# Fitting a minibinder to an L,D-transpeptidase domain

A surface that mixes positive charges, aromatic rings and exposed backbone asks a binder to balance salt bridges, nonpolar packing and hydrogen bonds. That was the problem posed by this site, formed largely by loops, on an L,D-TPase catalytic domain-containing protein from Gammaproteobacteria incertae sedis. Every structure and binding change described here was computed, and none was checked by measurement.

Target sequence: MFNAHPLLHLLLYLVIFSAPAAAEQRSLLIDTEQLTLQVIEGTKTPLTLEQISIGRNGTTQEKVRFDKRTPLGHFKIAWITRDTPFQLFIGFDYPNRAVVDQALADKRIDRHTYQRIRKYLDAGQTPPQRTRLGGYLGIHGIGKGDPDIHATYNWTNGCIALTNEQVEQLAEWIEVGTPIEIR

Starting binder, 91 residues: MTLKEKIYEVLYKLFPDVDHEVIMIIIYLMSGKLPPGMGPSKSEKKFYNEFVKLVEAGNIEEAREAAKQYNEKLKKEYENDDDDDDDDDDE

The two are predicted to dock like this:
């Protein structure tokens, strides 16, 4: 009788002390044609946000400063802050190495600008955000902005805008380093 | 309202007519926490100080106009300086 209890307690302890579930790998998929943002977790899609807003001039594979386009490609969350009028700001790693390498190859930047940006990237630092490639890109809420404008238009200068409720939902699924695909 | 809250109220009114980078310049200078690649230029500091003074004085429409004028200045510099638009303050 008592022997069954110790064995049961051992099994319970083994269950309790099982290695914690591996941190679930998560990524974001932003579909600029459907205007959706999905959290991807393995084969699951635990969150889908609809009616997002992108750059007022659409998208590009060859972004430059002031084009008001959302860049297509692969990025990562680089910082997250609530010190913003937009409810939450989730900054991208733009321009990243892939962007800068392509921009040199297609002559959107010269070699001096390339080397200056690469100096920061090679040091693991945020690169200059005001080069000919632009910057200050991310995902954010509307803050106290007009929800009817948000629902009707792509209105950003290149960021991805969500409702305040949506960006708060998204916040539960992300961290610095979370991969992002914008297609 | 605090000065920060007053500034945020003006920033909502700038959107979308002023490019996001001008809004972000104001936010980062107000926070005092600029990343290494985002260090402020002399013109950015001058604009920020003018903008803050106008908001603090309750001159909200003048603050909005100052931000719009600064945005147009940046766009004209970009358009006119195709080969050298990133050079000056790094040297």

Each candidate was made from the working design, the best binder so far, and compared with it. Edits always refer to binder residues.

## The acidic tail and helix 1

Applied to the starting binder, D82I/D90T was predicted to be binding-neutral and was not kept. Neither tail position held a steady contact before or after, which probably explains why losing these charges mattered little.

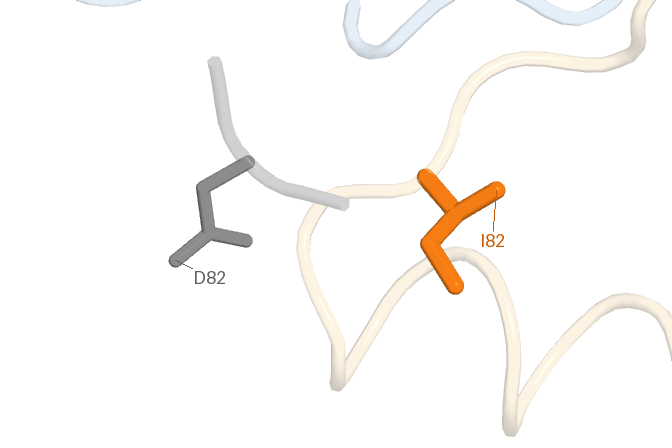
D82I has no target residue near enough to draw; close-ups show old side chains in gray, new ones in orange and target residues in blue. In every panel, a dashed line is a polar contact in that particular model; the text counts only contacts that most of the models share.

Once F15K/D86E was introduced, the binder became weaker in the prediction, and the pair was dropped. Phe15 in helix 1 had packed against target Phe86 and Trp155, whereas lysine kept only Trp155. The tail also lost its salt bridge to target Arg116. A charge beside aromatic rings may have been costly, but the edits were not separated.

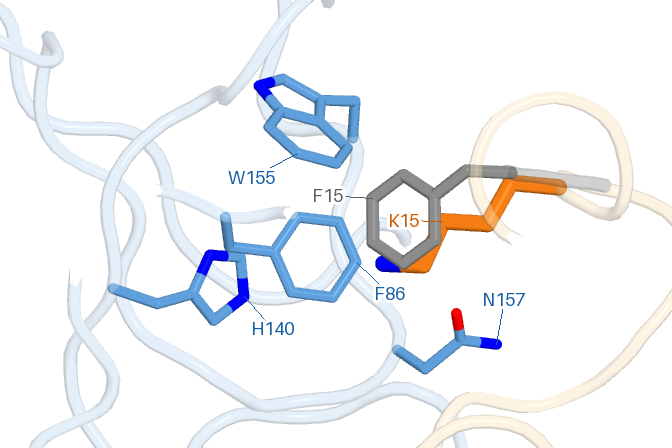
F15K with target Phe86, His140, Trp155 and Asn157.

The binder carrying P16A outperformed the working design in predicted binding and replaced it. Pro16 had only grazed target Arg56, Trp155 and Asn157, and alanine made no steady contact, so contacts do not explain the gain. Alanine may simply have suited helix 1 better than rigid proline.

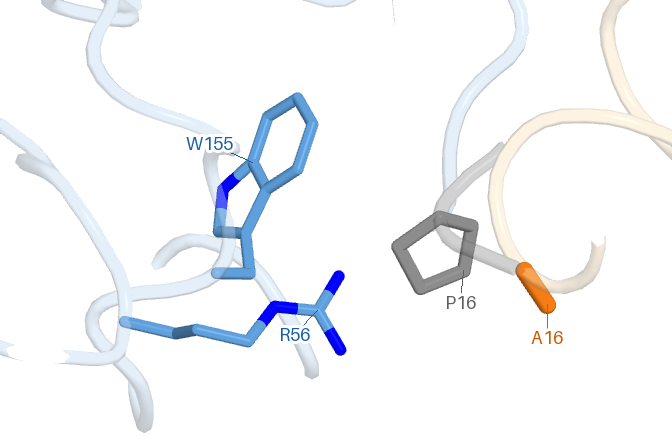
P16A with target Arg56 and Trp155.

## Helices 2 to 4 and the target's arginines

The predicted affinity conferred by E44D/K75I exceeded that of the working design, and both edits were carried forward. In helix 3, the shorter Asp44 kept the salt bridge to target Arg130 but gave up packing against it. In helix 4, Ile75 packed on target Phe66 as lysine had, without bringing a positive charge near target Lys68. Binder Glu21 and Asp82 gained salt bridges to target Arg130 and Arg132, respectively. Either edit could have been responsible.

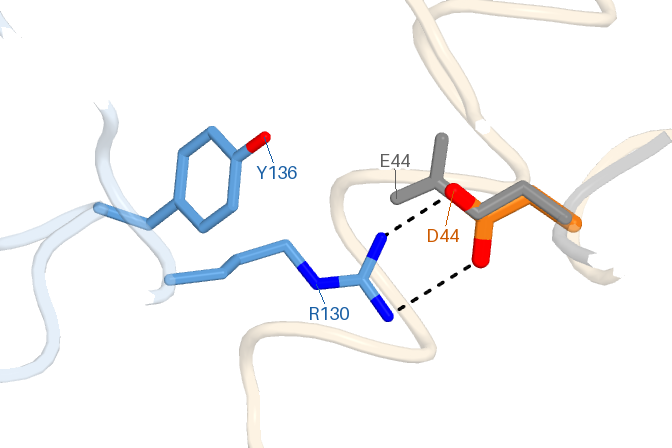
E44D with target Arg130 and Tyr136.

Applied to the working design, H20Q/E21V/Y78E strongly disfavored predicted binding and was discarded. Glu21 in helix 2 had paired with target Arg65 and Arg130, which valine could not do. Binder Gln20 kept a hydrogen bond to the backbone of target Tyr136 but lost the one to Gly135. Binder Glu78 formed salt bridges to target Arg65 and Arg132, apparently without compensating.

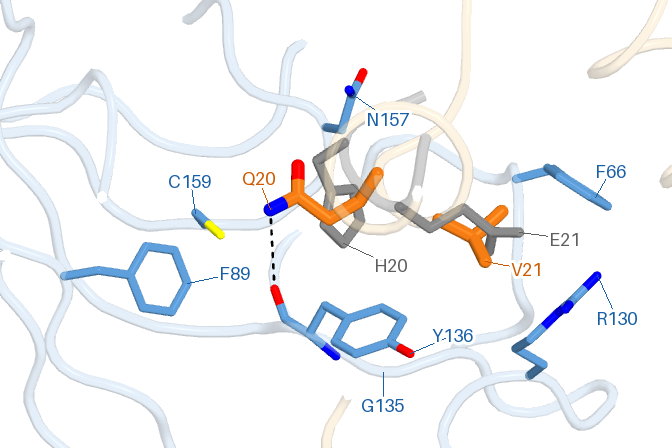
H20Q/E21V with target Phe66, Arg130, Gly135, Tyr136 and Asn157.

With Y12V/Y28K/D44W, the binder was predicted to be neither tighter nor weaker, so the working design stayed. Val12 traded tyrosine's hydrogen bond to the backbone of target Pro85 for packing on Phe86. Binder Lys28 no longer packed on target Tyr136, and binder Trp44 lay against target Arg130 without a salt bridge. New packing elsewhere may have offset these losses.

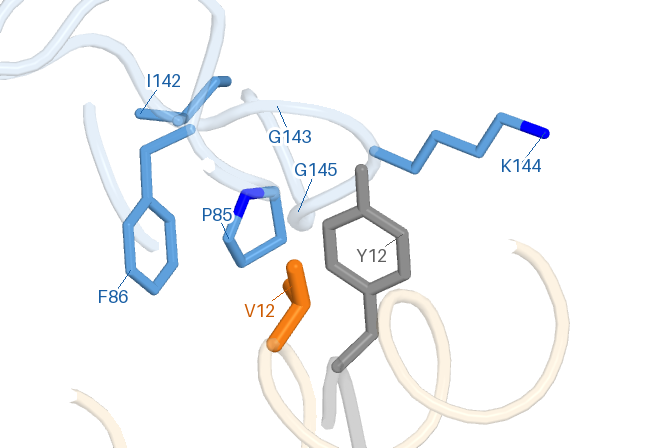
Y12V with target Pro85, Phe86 and the Ile142–Gly145 loop.

The binder carrying Y8L/E21K/G37Y fell far short of the working design in predicted binding and was rejected. No reliable pose emerged, so its contacts were unknown. Chemically, leucine could not reproduce Tyr8's hydrogen bonds to target Asp83 and Thr84, lysine reversed a charge that had faced arginines, and tyrosine added bulk to a loop.

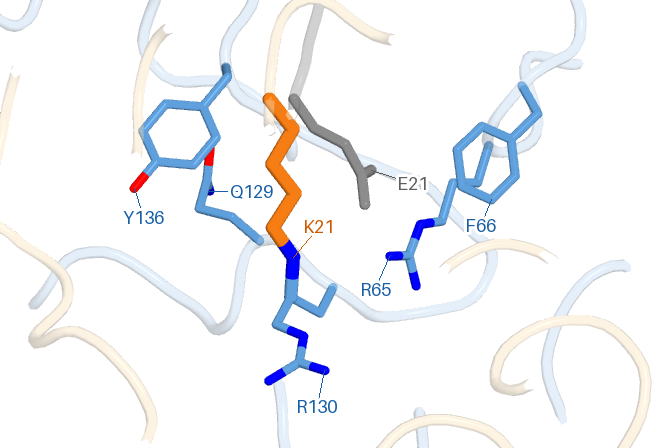
E21K with target Arg65, Phe66, Arg130 and Tyr136.

The computed affinity with E21S/M38K/L74F trailed far behind, and these edits were dropped too. Ser21 still touched target Arg130 and Tyr136 but formed no salt bridge. Lys38, in a binder loop, approached the like-charged target Arg116, while Phe74 in helix 4 gained packing on target Arg130. Poorer charge matching was a plausible cause.

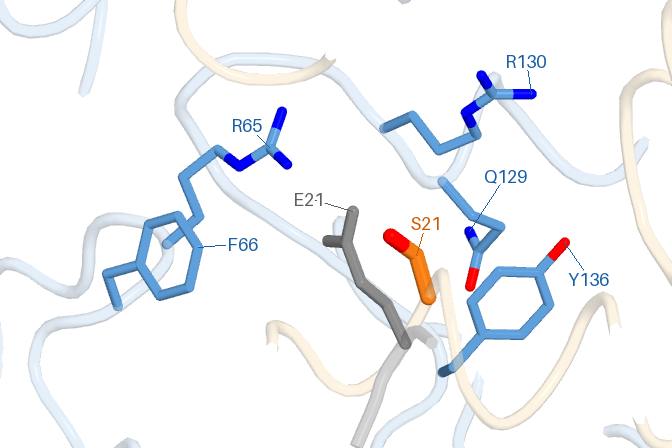
E21S with target Arg65, Phe66, Arg130 and Tyr136.

## Helices 1 and 2 against the target's loops

K4A/Y12L/E21T strongly disfavored binding in the model and was not kept. Ala4 lost the salt bridge to target Asp83. Binder Leu12 packed on target Pro85, Phe86 and Lys144 without a hydrogen bond, and binder Thr21 retained only packing on target Arg130. All three edits removed polar interactions, so the cost could not be assigned to one.

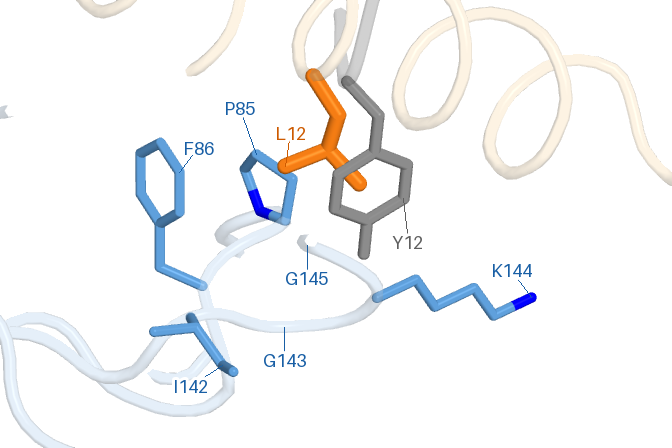
Y12L with target Pro85, Phe86 and Lys144.

Introducing K4Y/Y28W/D44W gave a weaker predicted binder, which was set aside. Tyr4 and Trp44 gave up salt bridges to target Asp83 and Arg130, respectively, and binder Trp28 lost its packing on target Tyr136. D44W had already appeared in a neutral candidate, which made it a less likely sole cause.

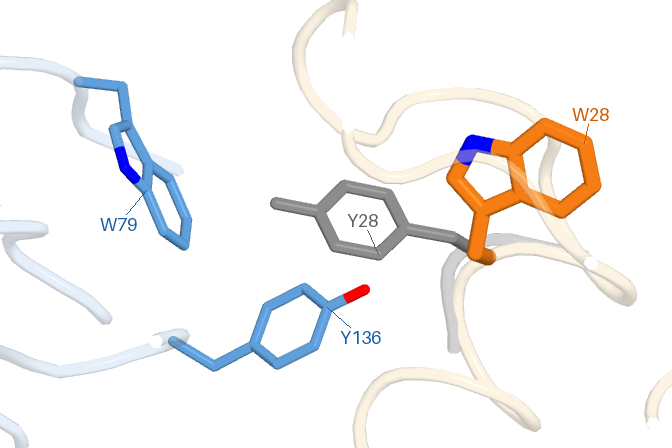
Y28W with target Trp79 and Tyr136.

The binder carrying E9A/Y12R/E21L was predicted to underperform the working design by a wide margin and was discarded. Ala9 lost the salt bridge to target Lys144, and binder Arg12 packed only against that like-charged residue. Binder Leu21 packed on target Arg65, Arg130 and Tyr136, suggesting that filling this space was no substitute for pairing its charges.

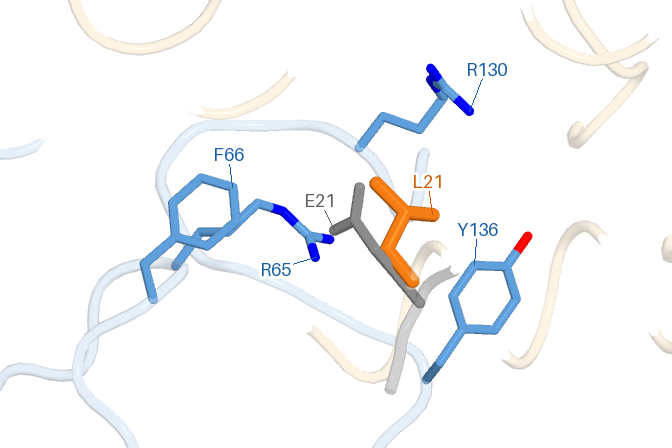
E21L with target Arg65, Phe66, Arg130 and Tyr136.

The affinity expected from E9S/D19N/E21D was far below that of the working design, which again stayed. Ser9 lost the bridge to target Lys144, while binder Asn19 still packed on target Phe66. Binder Asp21 kept its charge but paired only with target Arg65, losing Arg130 and the aromatic packing. Glutamate's extra reach therefore seemed to matter, although the other edits also removed acids.

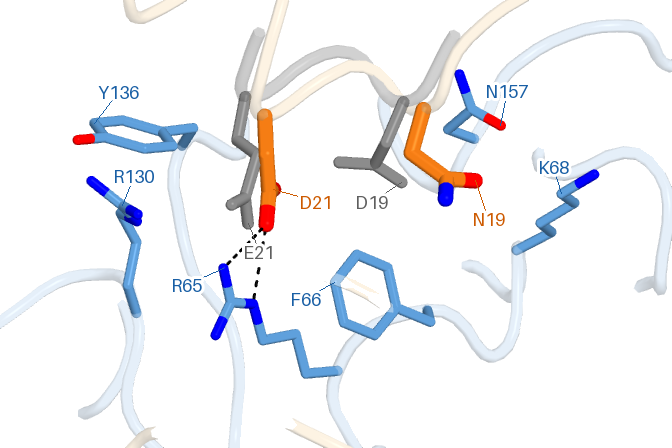
E21D/D19N with target Arg65, Phe66, Lys68, Arg130 and Tyr136.

Applied to the working design, Y12N/F15A/H20Q favored predicted binding, and all three edits were adopted. Tyr12 had hydrogen-bonded to the backbone of target Pro85, whereas Asn12 reached the backbone of Ile142 and Lys144 as well. A compact amide, able to both donate and accept, suits such exposed loops. Binder Ala15 packed on target Phe86 and Trp155 despite its size. Binder Gln20 lost histidine's backbone hydrogen bonds but packed on target Tyr136 and Cys159. The asparagine network offered an attractive explanation, though it was never tested alone.

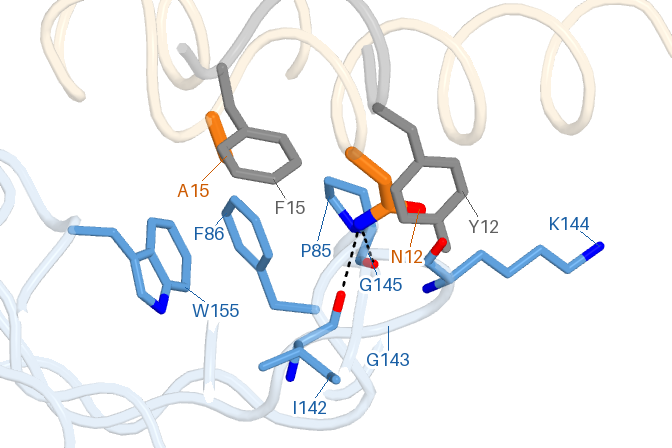
Y12N/F15A with target Pro85, Phe86, Ile142, Lys144 and Trp155.

## The connecting loops and nearby helical positions

Once V18I/M38S/D81G was introduced, predicted binding was essentially unchanged, and the edits were not retained. Loop residue 18 kept its hydrogen bond to target Asn157, made through the binder's backbone. Binder Ser38 gained a hydrogen bond to target Arg116, but binder Glu9 lost its bridge to target Lys144. Position 81 remained marginal.

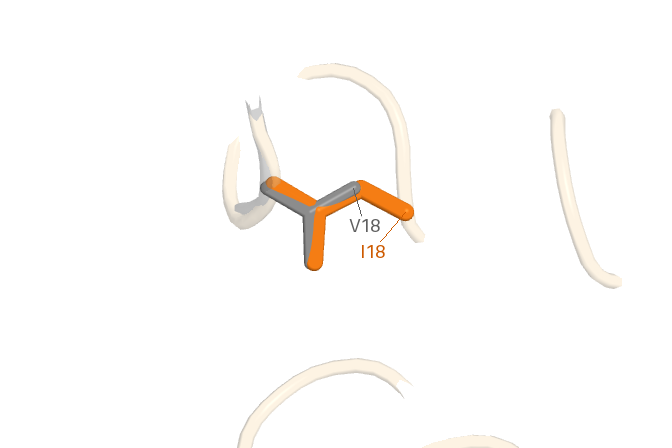
V18I, with no target residue near enough to draw.

The binder carrying A16W/V18S/D19M underperformed in the prediction and was dropped. Trp16 added packing on target Gly145, Asp146, Ile149 and Trp155. However, binder Ser18 lost the hydrogen bond to target Asn157, binder Met19 left target Phe66, and binder Asn12 lost its bond to target Ile142. The new packing may have come at the expense of neighboring interactions.

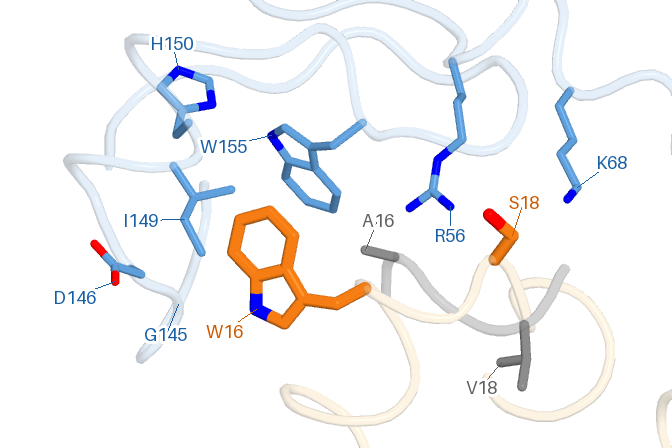
A16W/V18S with target Arg56, Lys68, Asp146, Ile149 and Trp155.

The modelled affinity with E77A/Y78D roughly equalled that of the working design, so neither helix 4 edit was kept. Position 77 had no steady contact either way. Binder Asp78 replaced tyrosine's packing on target Arg65 and Arg132 with salt bridges and still touched Phe66, apparently an even trade.

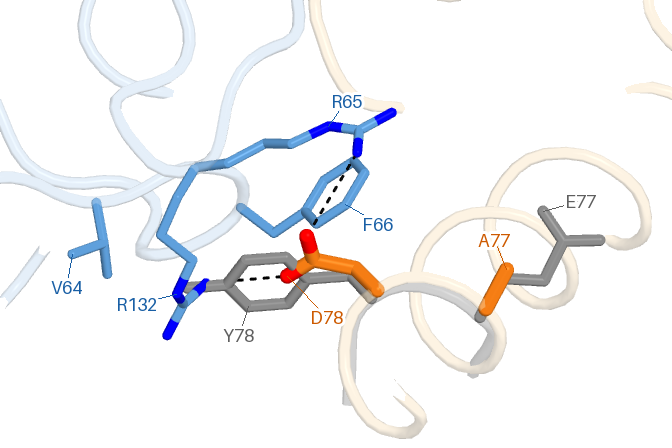
E77A/Y78D with target Val64, Arg65, Phe66 and Arg132.

K13A was computed to be binding-neutral and was not adopted. Neither lysine nor alanine at this helix 1 position engaged the target steadily.

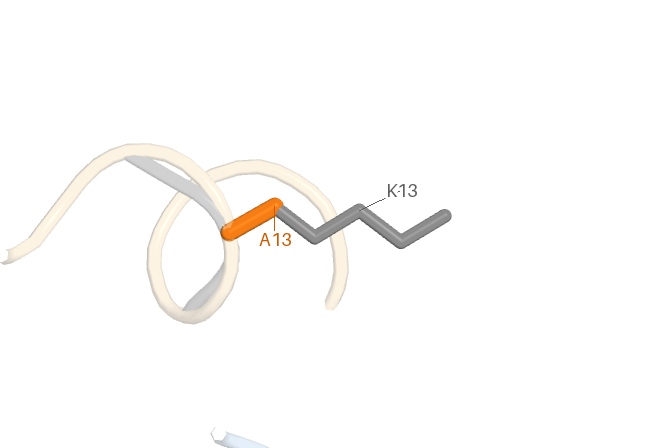
K13A, with no target residue near enough to draw.

With E79L, the binder was expected to be neither tighter nor weaker, and the working design stood. This helix 4 position made no steady contact as either an acid or a hydrophobe.

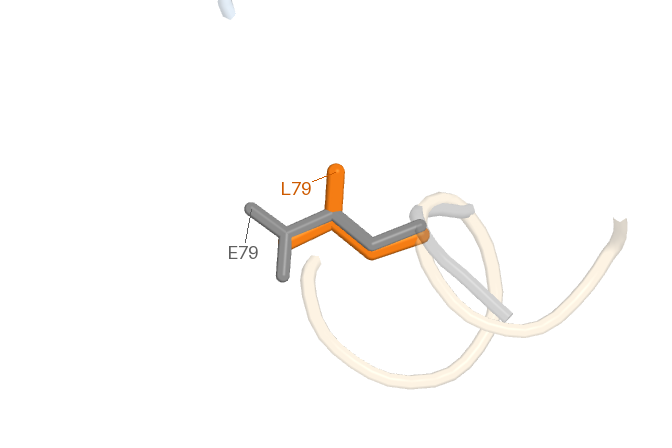
E79L, with no target residue near enough to draw.

## What this target wants from a binder

The best design combined P16A, E44D/K75I and Y12N/F15A/H20Q. It was predicted to bind far better than the start, with a confidently modelled interface.

Final binder: MTLKEKIYEVLNKLAADVDQEVIMIIIYLMSGKLPPGMGPSKSDKKFYNEFVKLVEAGNIEEAREAAKQYNEKLIKEYENDDDDDDDDDDE

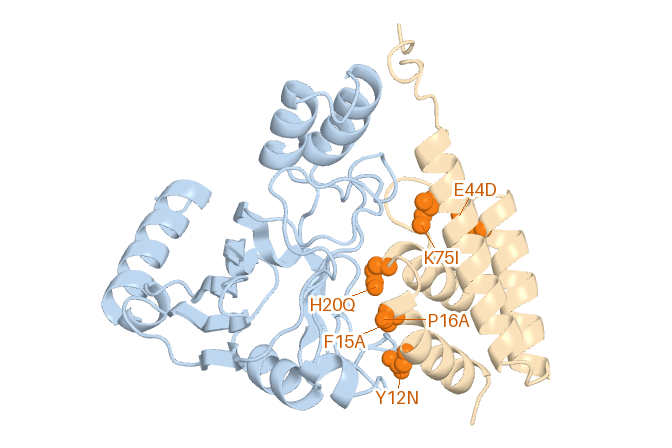
The final complex, with the target in pale blue, the binder in pale orange and changed side chains as orange spheres.

The predictions most consistently favored glutamate at binder position 21, spanning target Arg65 and Arg130. Every candidate that replaced it fared far worse, even with aspartate, although each carried other edits. Around it, the favored design placed Asp44 against target Arg130, Ile75 and Tyr78 against target Phe66, and Gln20, Met24 and Tyr28 against target Tyr136. An acid at binder position 78 also appeared acceptable.

On helix 1, the predictions favored a small amide at 12 for the target's exposed backbone and alanines at 15 and 16. Binder Lys4 and Tyr8 engaged target Asp83, and binder Glu9 paired with target Lys144.

The predictions argued against adding positive charge near the target's arginines, keeping proline at binder position 16, or gaining bulk at the cost of existing hydrogen bonds. Edits at binder positions that lacked steady contacts, such as 13 and 79, offered no predicted benefit.